# Redesigning a minibinder against a Dermacoccus PH domain-containing protein

The target is a PH domain-containing protein from Dermacoccus.

Target sequence: MALINALTGNASLMKEEKAREQYGPWLLENERLEGAFELVLDSFCLTNLRLIALDREGPVNPKVDARSIPLASIVDVTARTAGIGIDDSDLTVTYITSPRLRAHTVEYSTMTFTFNKSFDIAGLYRHLMTIAQRNYASLNDA

Starting minibinder: MTHSERVALLAAEVLEQSDEDFARGLAAFMRSGEFTKEGAYDFLYIVLKARRRVLDRGGPPELRESVDRKYRLAREAYDKLQ

All structures and binding changes here are computational predictions, not laboratory measurements.

## Round 1: D42E/Y78F

Binder D42, in helix 3, rests against target P59, while binder Y78, in helix 4, only grazes target L41. What happens when the acid grows longer and the tyrosine loses its hydroxyl?

Result: Predicted binding is essentially unchanged. E42 just brushes target E57 and G58, and F78 still grazes L41. Binder Y41 gains contacts with the target's loops while S4 loses its contact with target V60, so the changes may cancel. The starting design remains the parent sequence, the best design so far, on which each round builds.

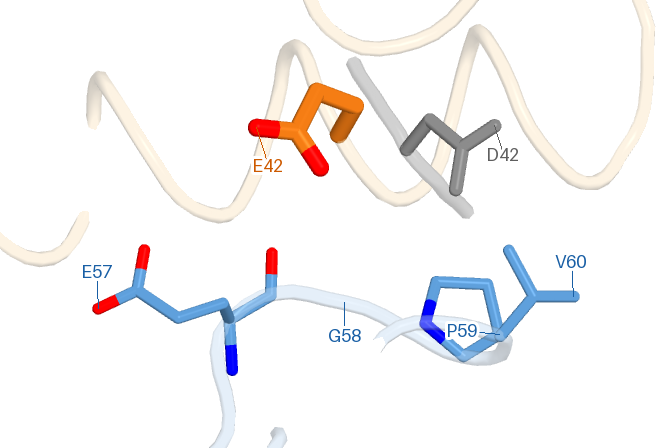
D42E near target E57, G58, P59 and V60, with the old side chain gray, the new one orange and target residues blue. Throughout, dashed lines are the polar contacts of just the one model drawn; some don't hold up in repeat predictions, and the text doesn't count them.

## Round 2: D56V

Binder D56, in helix 3, lies along a target strand, hydrogen bonding with T110 and T112 and packing against M111. How does a nonpolar valine fare here?

Result: The replacement is predicted to weaken binding and is dropped. V56 makes only glancing contact with target T92, T110 and T112, and binder R52 loses its salt bridge to target D42. Valine's side chain cannot hydrogen bond, which probably makes it a poor partner for this threonine-rich surface.

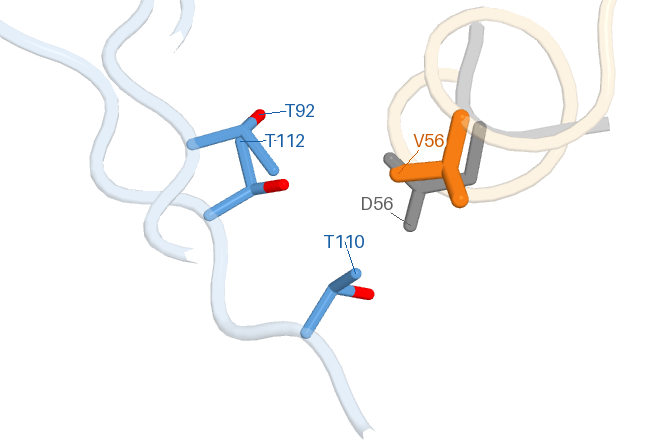
D56V beside target T92, T110 and T112, with the old binder laid onto the new pose.

## Round 3: S4F/Y45V

Binder S4, in helix 1, touches target V60. Binder Y45, in helix 3, packs against target L41, R56, G58 and P59 and hydrogen bonds to the R56 backbone. What follows from enlarging the first and shrinking the second?

Result: The pair is predicted to weaken binding greatly, and no reliable complex emerges. Valine may be too short and nonpolar to stand in for Y45, or phenylalanine may crowd the V60 loop. The two effects cannot be separated, and neither replacement is kept.

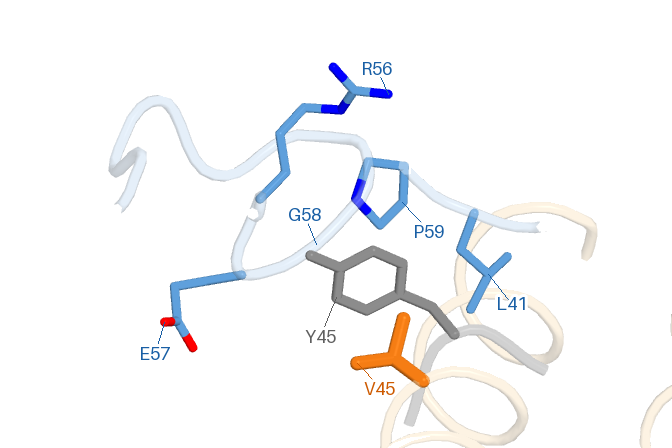
Y45V with target L41, R56, E57, G58 and P59.

## Round 4: G59A

Binder G59 sits in a loop and has no consistent contact with the target. Does adding a methyl group matter?

Result: Predicted binding stays about level. A59 also lies clear of the target, which probably explains the indifference. Elsewhere, binder R72 picks up target G85 and binder L48 loses target V40. The parent sequence keeps its glycine.

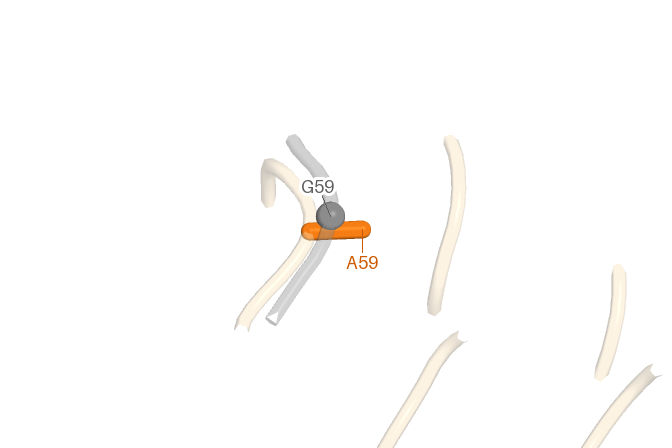
G59A, with no target residue near enough to draw.

## Round 5: R51L

Binder R51, in helix 3, forms a salt bridge with target D90 but also lies near the like charge of target R80. What does an uncharged leucine do in this mixed environment?

Result: This replacement is predicted to weaken binding sharply and is discarded. L51 finds no lasting partner, the binder shifts position, and its Y41 and L44 come away from target L41. The bridge to D90 seems to hold the helix in place, outweighing any repulsion from R80.

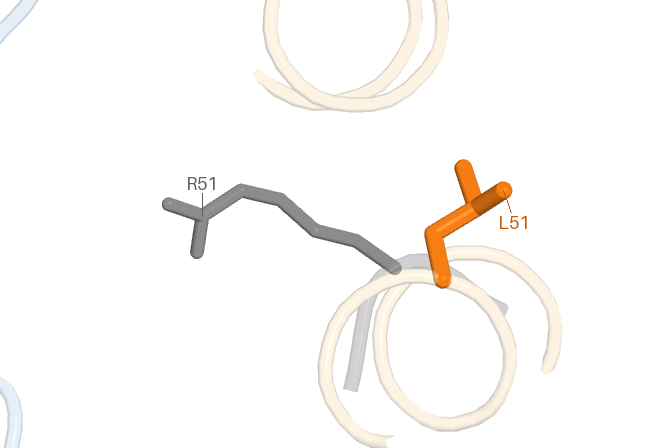
R51L, with the old binder laid onto the new pose and no target residue close enough to show.

## Round 6: R52H

Binder R52, in helix 3, makes a salt bridge with D42 in a target loop. How does histidine, shorter and usually neutral, compare?

Result: Histidine is predicted to strengthen binding, and R52H enters the parent sequence. H52 packs against target T112 and hydrogen bonds to T114, while binder Y41 now hydrogen bonds to target D42. Some contacts lapse, including the bond from binder Y45 to the target R56 backbone. A compact, polar ring probably suits the threonines because it can both lie against them and bond with a hydroxyl.

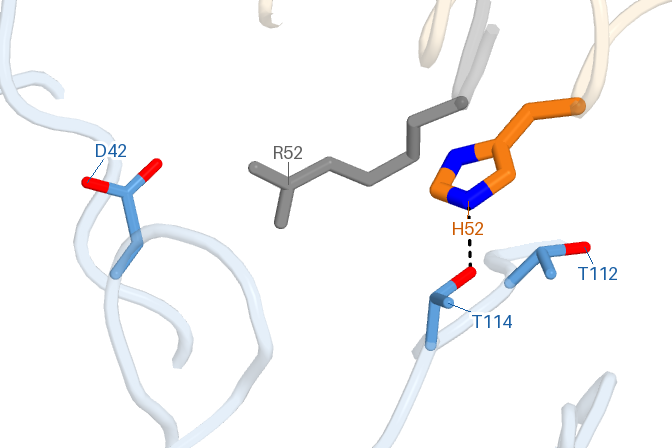
R52H among target D42, T112 and T114.

## Round 7: D56E/R72E

Binder D56 now hydrogen bonds to target T110 and T112, and binder R72, in helix 4, has no regular partner. What if both become glutamate?

Result: The pair is predicted to leave binding much as it was, so the parent sequence stands. E56 keeps the hydrogen bonds, packs against both threonines and reaches the T112 backbone, while E72 touches target G85. The added contacts bring no net gain, though one replacement could be masking the other.

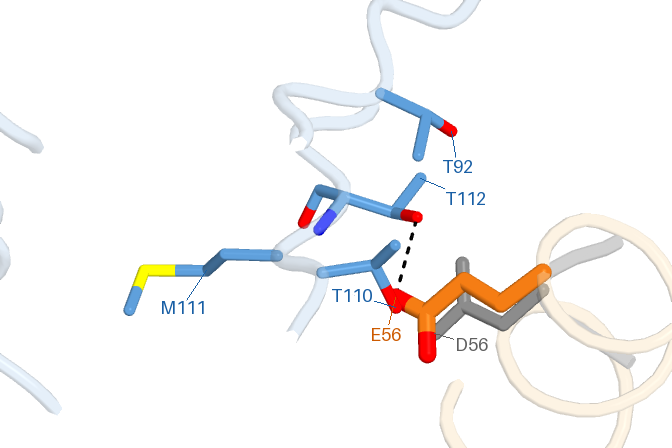
D56E next to target T92, T110, M111 and T112.

## Round 8: H52L

Binder H52 rests on target T112 and hydrogen bonds to T114. What happens with leucine, which is similar in size but nonpolar?

Result: Leucine is predicted to weaken binding, so histidine stays. L52 still packs against T112 but cannot bond to T114. Binder L48 also loses target T114, and binder D56 loses its hydrogen bond to target T112. Filling the space appears insufficient, and histidine's polar nitrogens probably help seat this part of the helix.

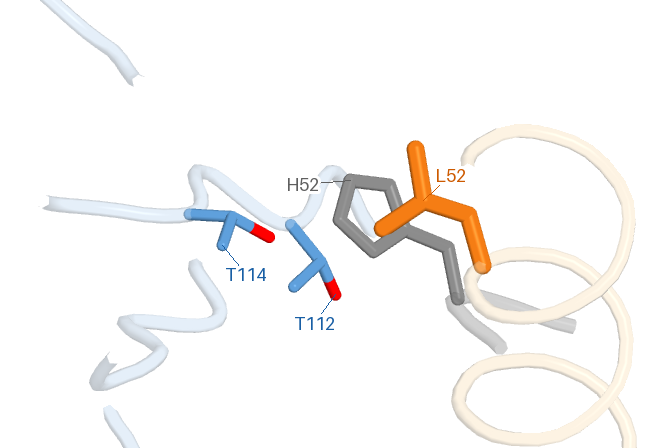
H52L against target T112 and T114.

## Round 9: Y41R/R51L

Binder Y41, in helix 3, packs against target L41, G58 and P59 and hydrogen bonds to target D42. Binder R51 pairs with target D90. What is the effect of moving the arginine from position 51 to 41, leaving leucine in its place?

Result: The combination is predicted to weaken binding severely, leaving no trustworthy pose, and is set aside. R51L alone was very damaging in round 5, so losing the D90 bridge could be explanation enough. Little can be concluded about arginine at 41.

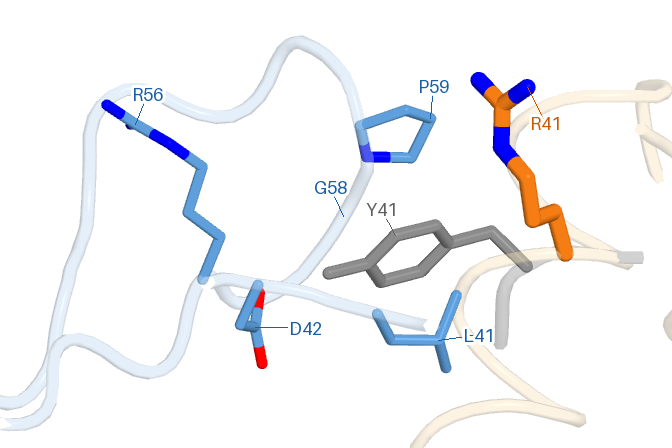
Y41R with target L41, D42, R56, G58 and P59, the variant laid onto the earlier design's pose.

## Round 10: L44F/D56E

Binder L44, in helix 3, packs against target L41, and binder D56 hydrogen bonds to target T110 and T112. How does the design respond to a larger side chain at each position?

Result: Together they are predicted to strengthen binding, and both join the parent sequence. F44 covers target V40 as well as L41, and binder L48 regains V40, although binder K49 loses its salt bridge to target D55. E56 again adds packing on the threonines and a bond to the T112 backbone. Broader nonpolar coverage and the acid's longer reach are both plausible causes, and this round cannot divide the credit.

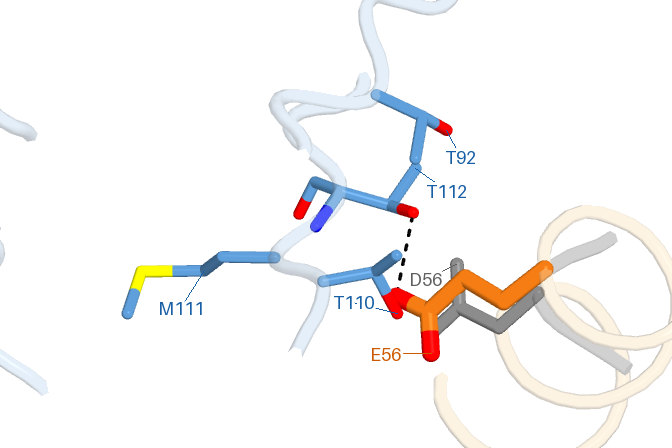
D56E alongside target T92, T110, M111 and T112.

## Round 11: F44L

Binder F44 spans target V40 and L41. What does restoring leucine do while binder E56 stays in place?

Result: Predicted binding hardly moves, and the parent sequence retains F44. L44 touches only L41, and binder L48 lets go of V40. The extra V40 packing therefore seems dispensable, which suggests that E56 supplied much of the gain in round 10.

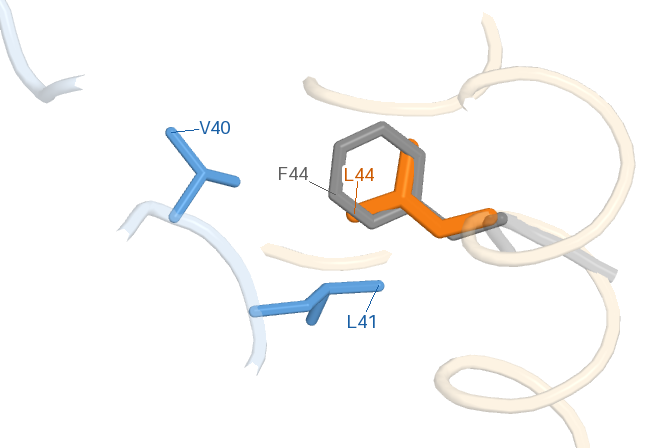
F44L facing target V40 and L41.

## Round 12: Y41W

Binder Y41 lies against target L41, G58 and P59, and its hydroxyl can bond to target D42. How does the larger ring system of tryptophan fit?

Result: The replacement is predicted to have little effect on binding, and tyrosine remains. W41 preserves the packing and extends it to target R56 but loses the hydrogen bond to D42. The wider contact may offset the lost bond, leaving either aromatic residue suitable.

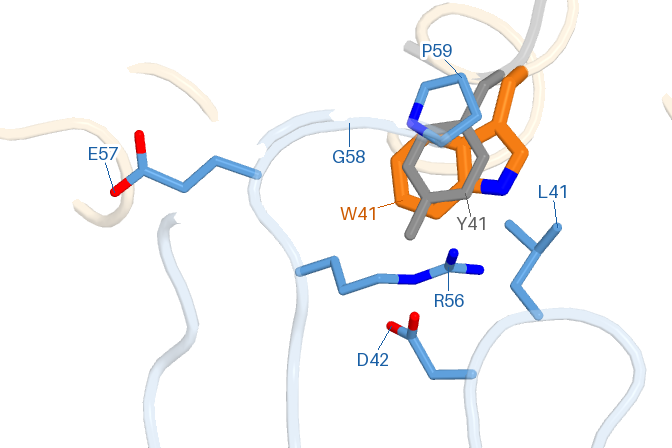
Y41W amid target L41, D42, R56, E57, G58 and P59.

## Round 13: D68N

Binder D68, in helix 4, packs against target I86. Does swapping the acid for its neutral amide make a difference?

Result: Binding is predicted to be about the same, and the replacement is not adopted. N68 touches I86 just as aspartate did. The two have nearly the same shape, and a contact with isoleucine probably makes no use of the charge.

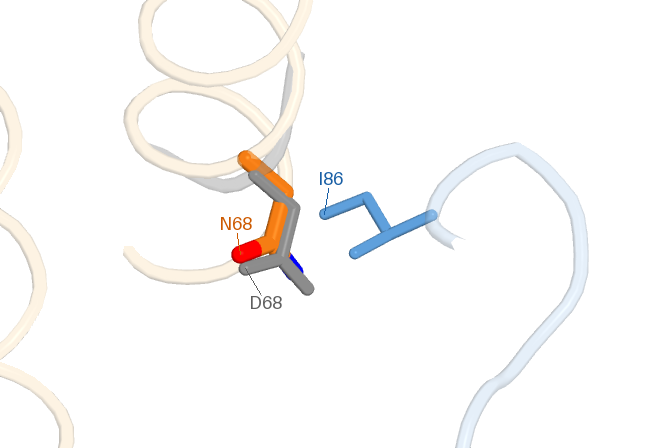
D68N beside target I86.

## Round 14: R72T

Binder R72 skims target G85 and I86. What does a short, hydroxyl-bearing threonine do there?

Result: No real change in binding is predicted, so arginine stays. T72 hydrogen bonds to the backbone of target G85, but a bond at the rim of the interface may do little more than replace one with water.

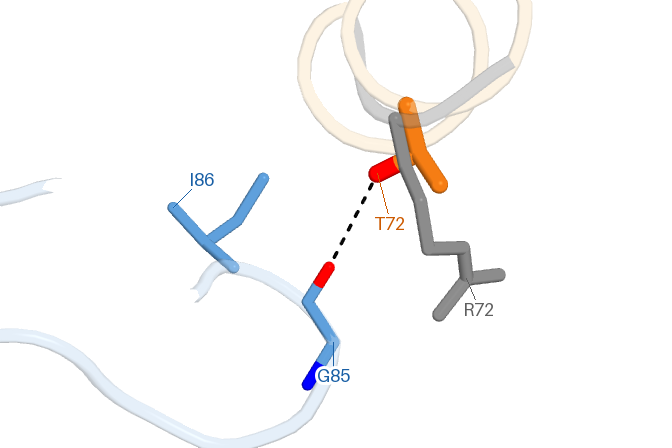
R72T near target G85 and I86.

## Round 15: F44A/R51N

Binder F44 covers target V40 and L41, and binder R51 bridges to target D90. What happens with a small alanine at 44 and a neutral, polar asparagine at 51?

Result: These replacements are predicted to weaken binding drastically. No dependable complex is found, and both are dropped. Asparagine lacks arginine's charge and reach, and alanine offers little nonpolar surface. The outcome fits the other losses of R51, but F44A may share the blame.

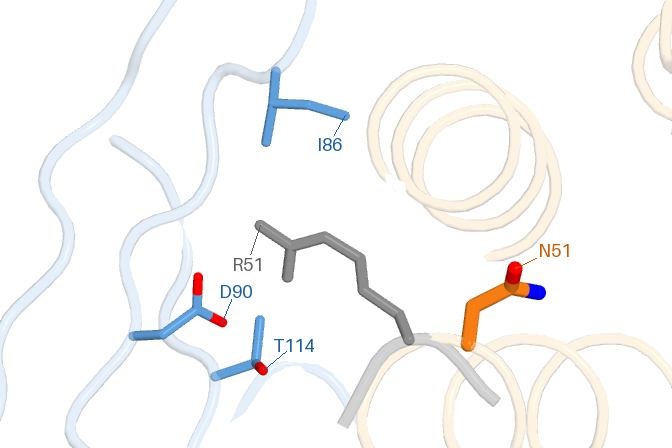
R51N with target I86, D90 and T114, the variant laid onto the earlier design's pose.

## Round 16: E56D/R72F

Binder E56 packs against and hydrogen bonds to target T110 and T112, including the T112 backbone. Binder R72 lightly touches target G85 and I86. How does a shorter acid at 56 combine with an aromatic ring at 72?

Result: The pair is predicted to weaken binding, leaving the parent sequence in place. D56 still bonds to the threonines but loses the packing and the backbone bond. F72 rests on target G85, and binder R64 ends up near the like charge of target R80. Given round 11, the shorter acid is the likelier cause, though R72F is not tested alone.

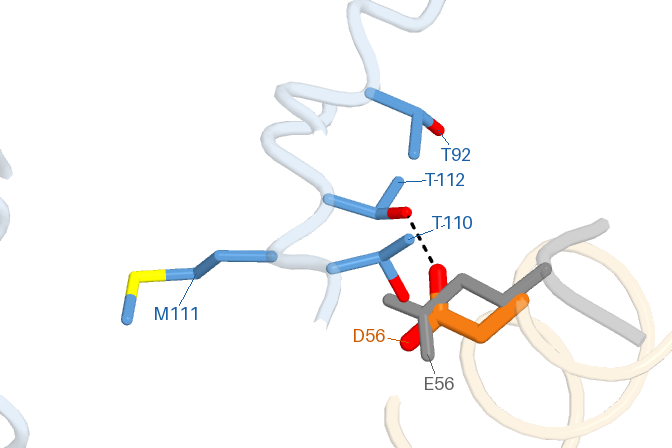
E56D opposite target T92, T110, M111 and T112.

## Round 17: Y45K

In the current parent sequence, binder Y45 packs only against target L41. What does a flexible, positively charged lysine do in its place?

Result: Lysine is predicted to strengthen binding and is kept. K45 still packs against L41, and it adds a salt bridge to target D55 and a hydrogen bond to the target R56 backbone. Binder K49 also regains its bridge to D55, while binder H3 loses target E57. Lysine probably suits the site because its carbon chain can lie on the leucine while its amine reaches polar partners, something the valine of round 3 could not do.

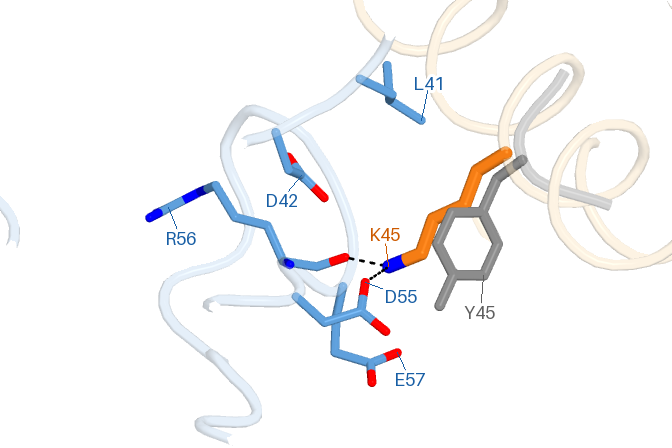
Y45K with target L41, D42, D55, R56 and E57.

## The final design

The best design overall carries L44F/Y45K/R52H/D56E. It is predicted to bind far more strongly than the starting design, with a confidently modelled interface.

Final sequence: MTHSERVALLAAEVLEQSDEDFARGLAAFMRSGEFTKEGAYDFFKIVLKARHRVLERGGPPELRESVDRKYRLAREAYDKLQ

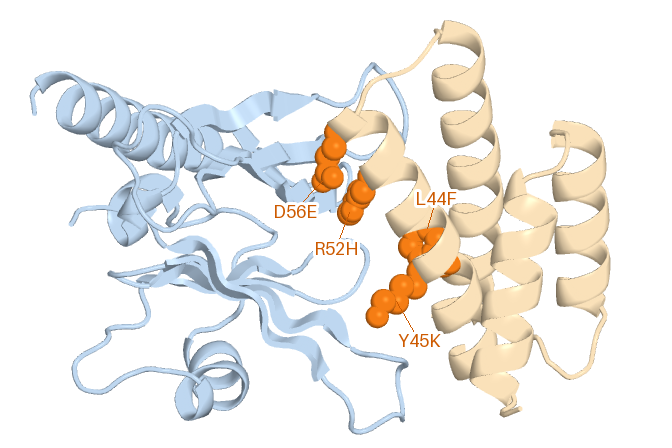
The final complex, with the target pale blue, the binder pale orange and side chains that differ from the start as orange spheres.

## What this target wants from a binder

The predictions favor an interface carried by binder helix 3. The clearest preference is for arginine at 51, paired with target D90. Along the target's threonine-rich strand, they favor histidine at 52 for T112 and T114, and an acid at 56, probably best as glutamate, for T110 and T112. Lysine is preferred at 45, where it joins binder K49 at target D55.

Around target V40 and L41, the models accept tyrosine or tryptophan at binder position 41 and leucine or phenylalanine at 44, with binder L48 completing the nonpolar patch. In helix 4, binder Y71 and R75 engage target D88 but are never varied, while positions 68 and 72 look fairly tolerant.

The predictions argue against giving up R51 and against purely nonpolar side chains at 52 or 56. Small side chains at 44 or 45 and a bulky one at 4 are also suspect, though each appears only alongside another replacement.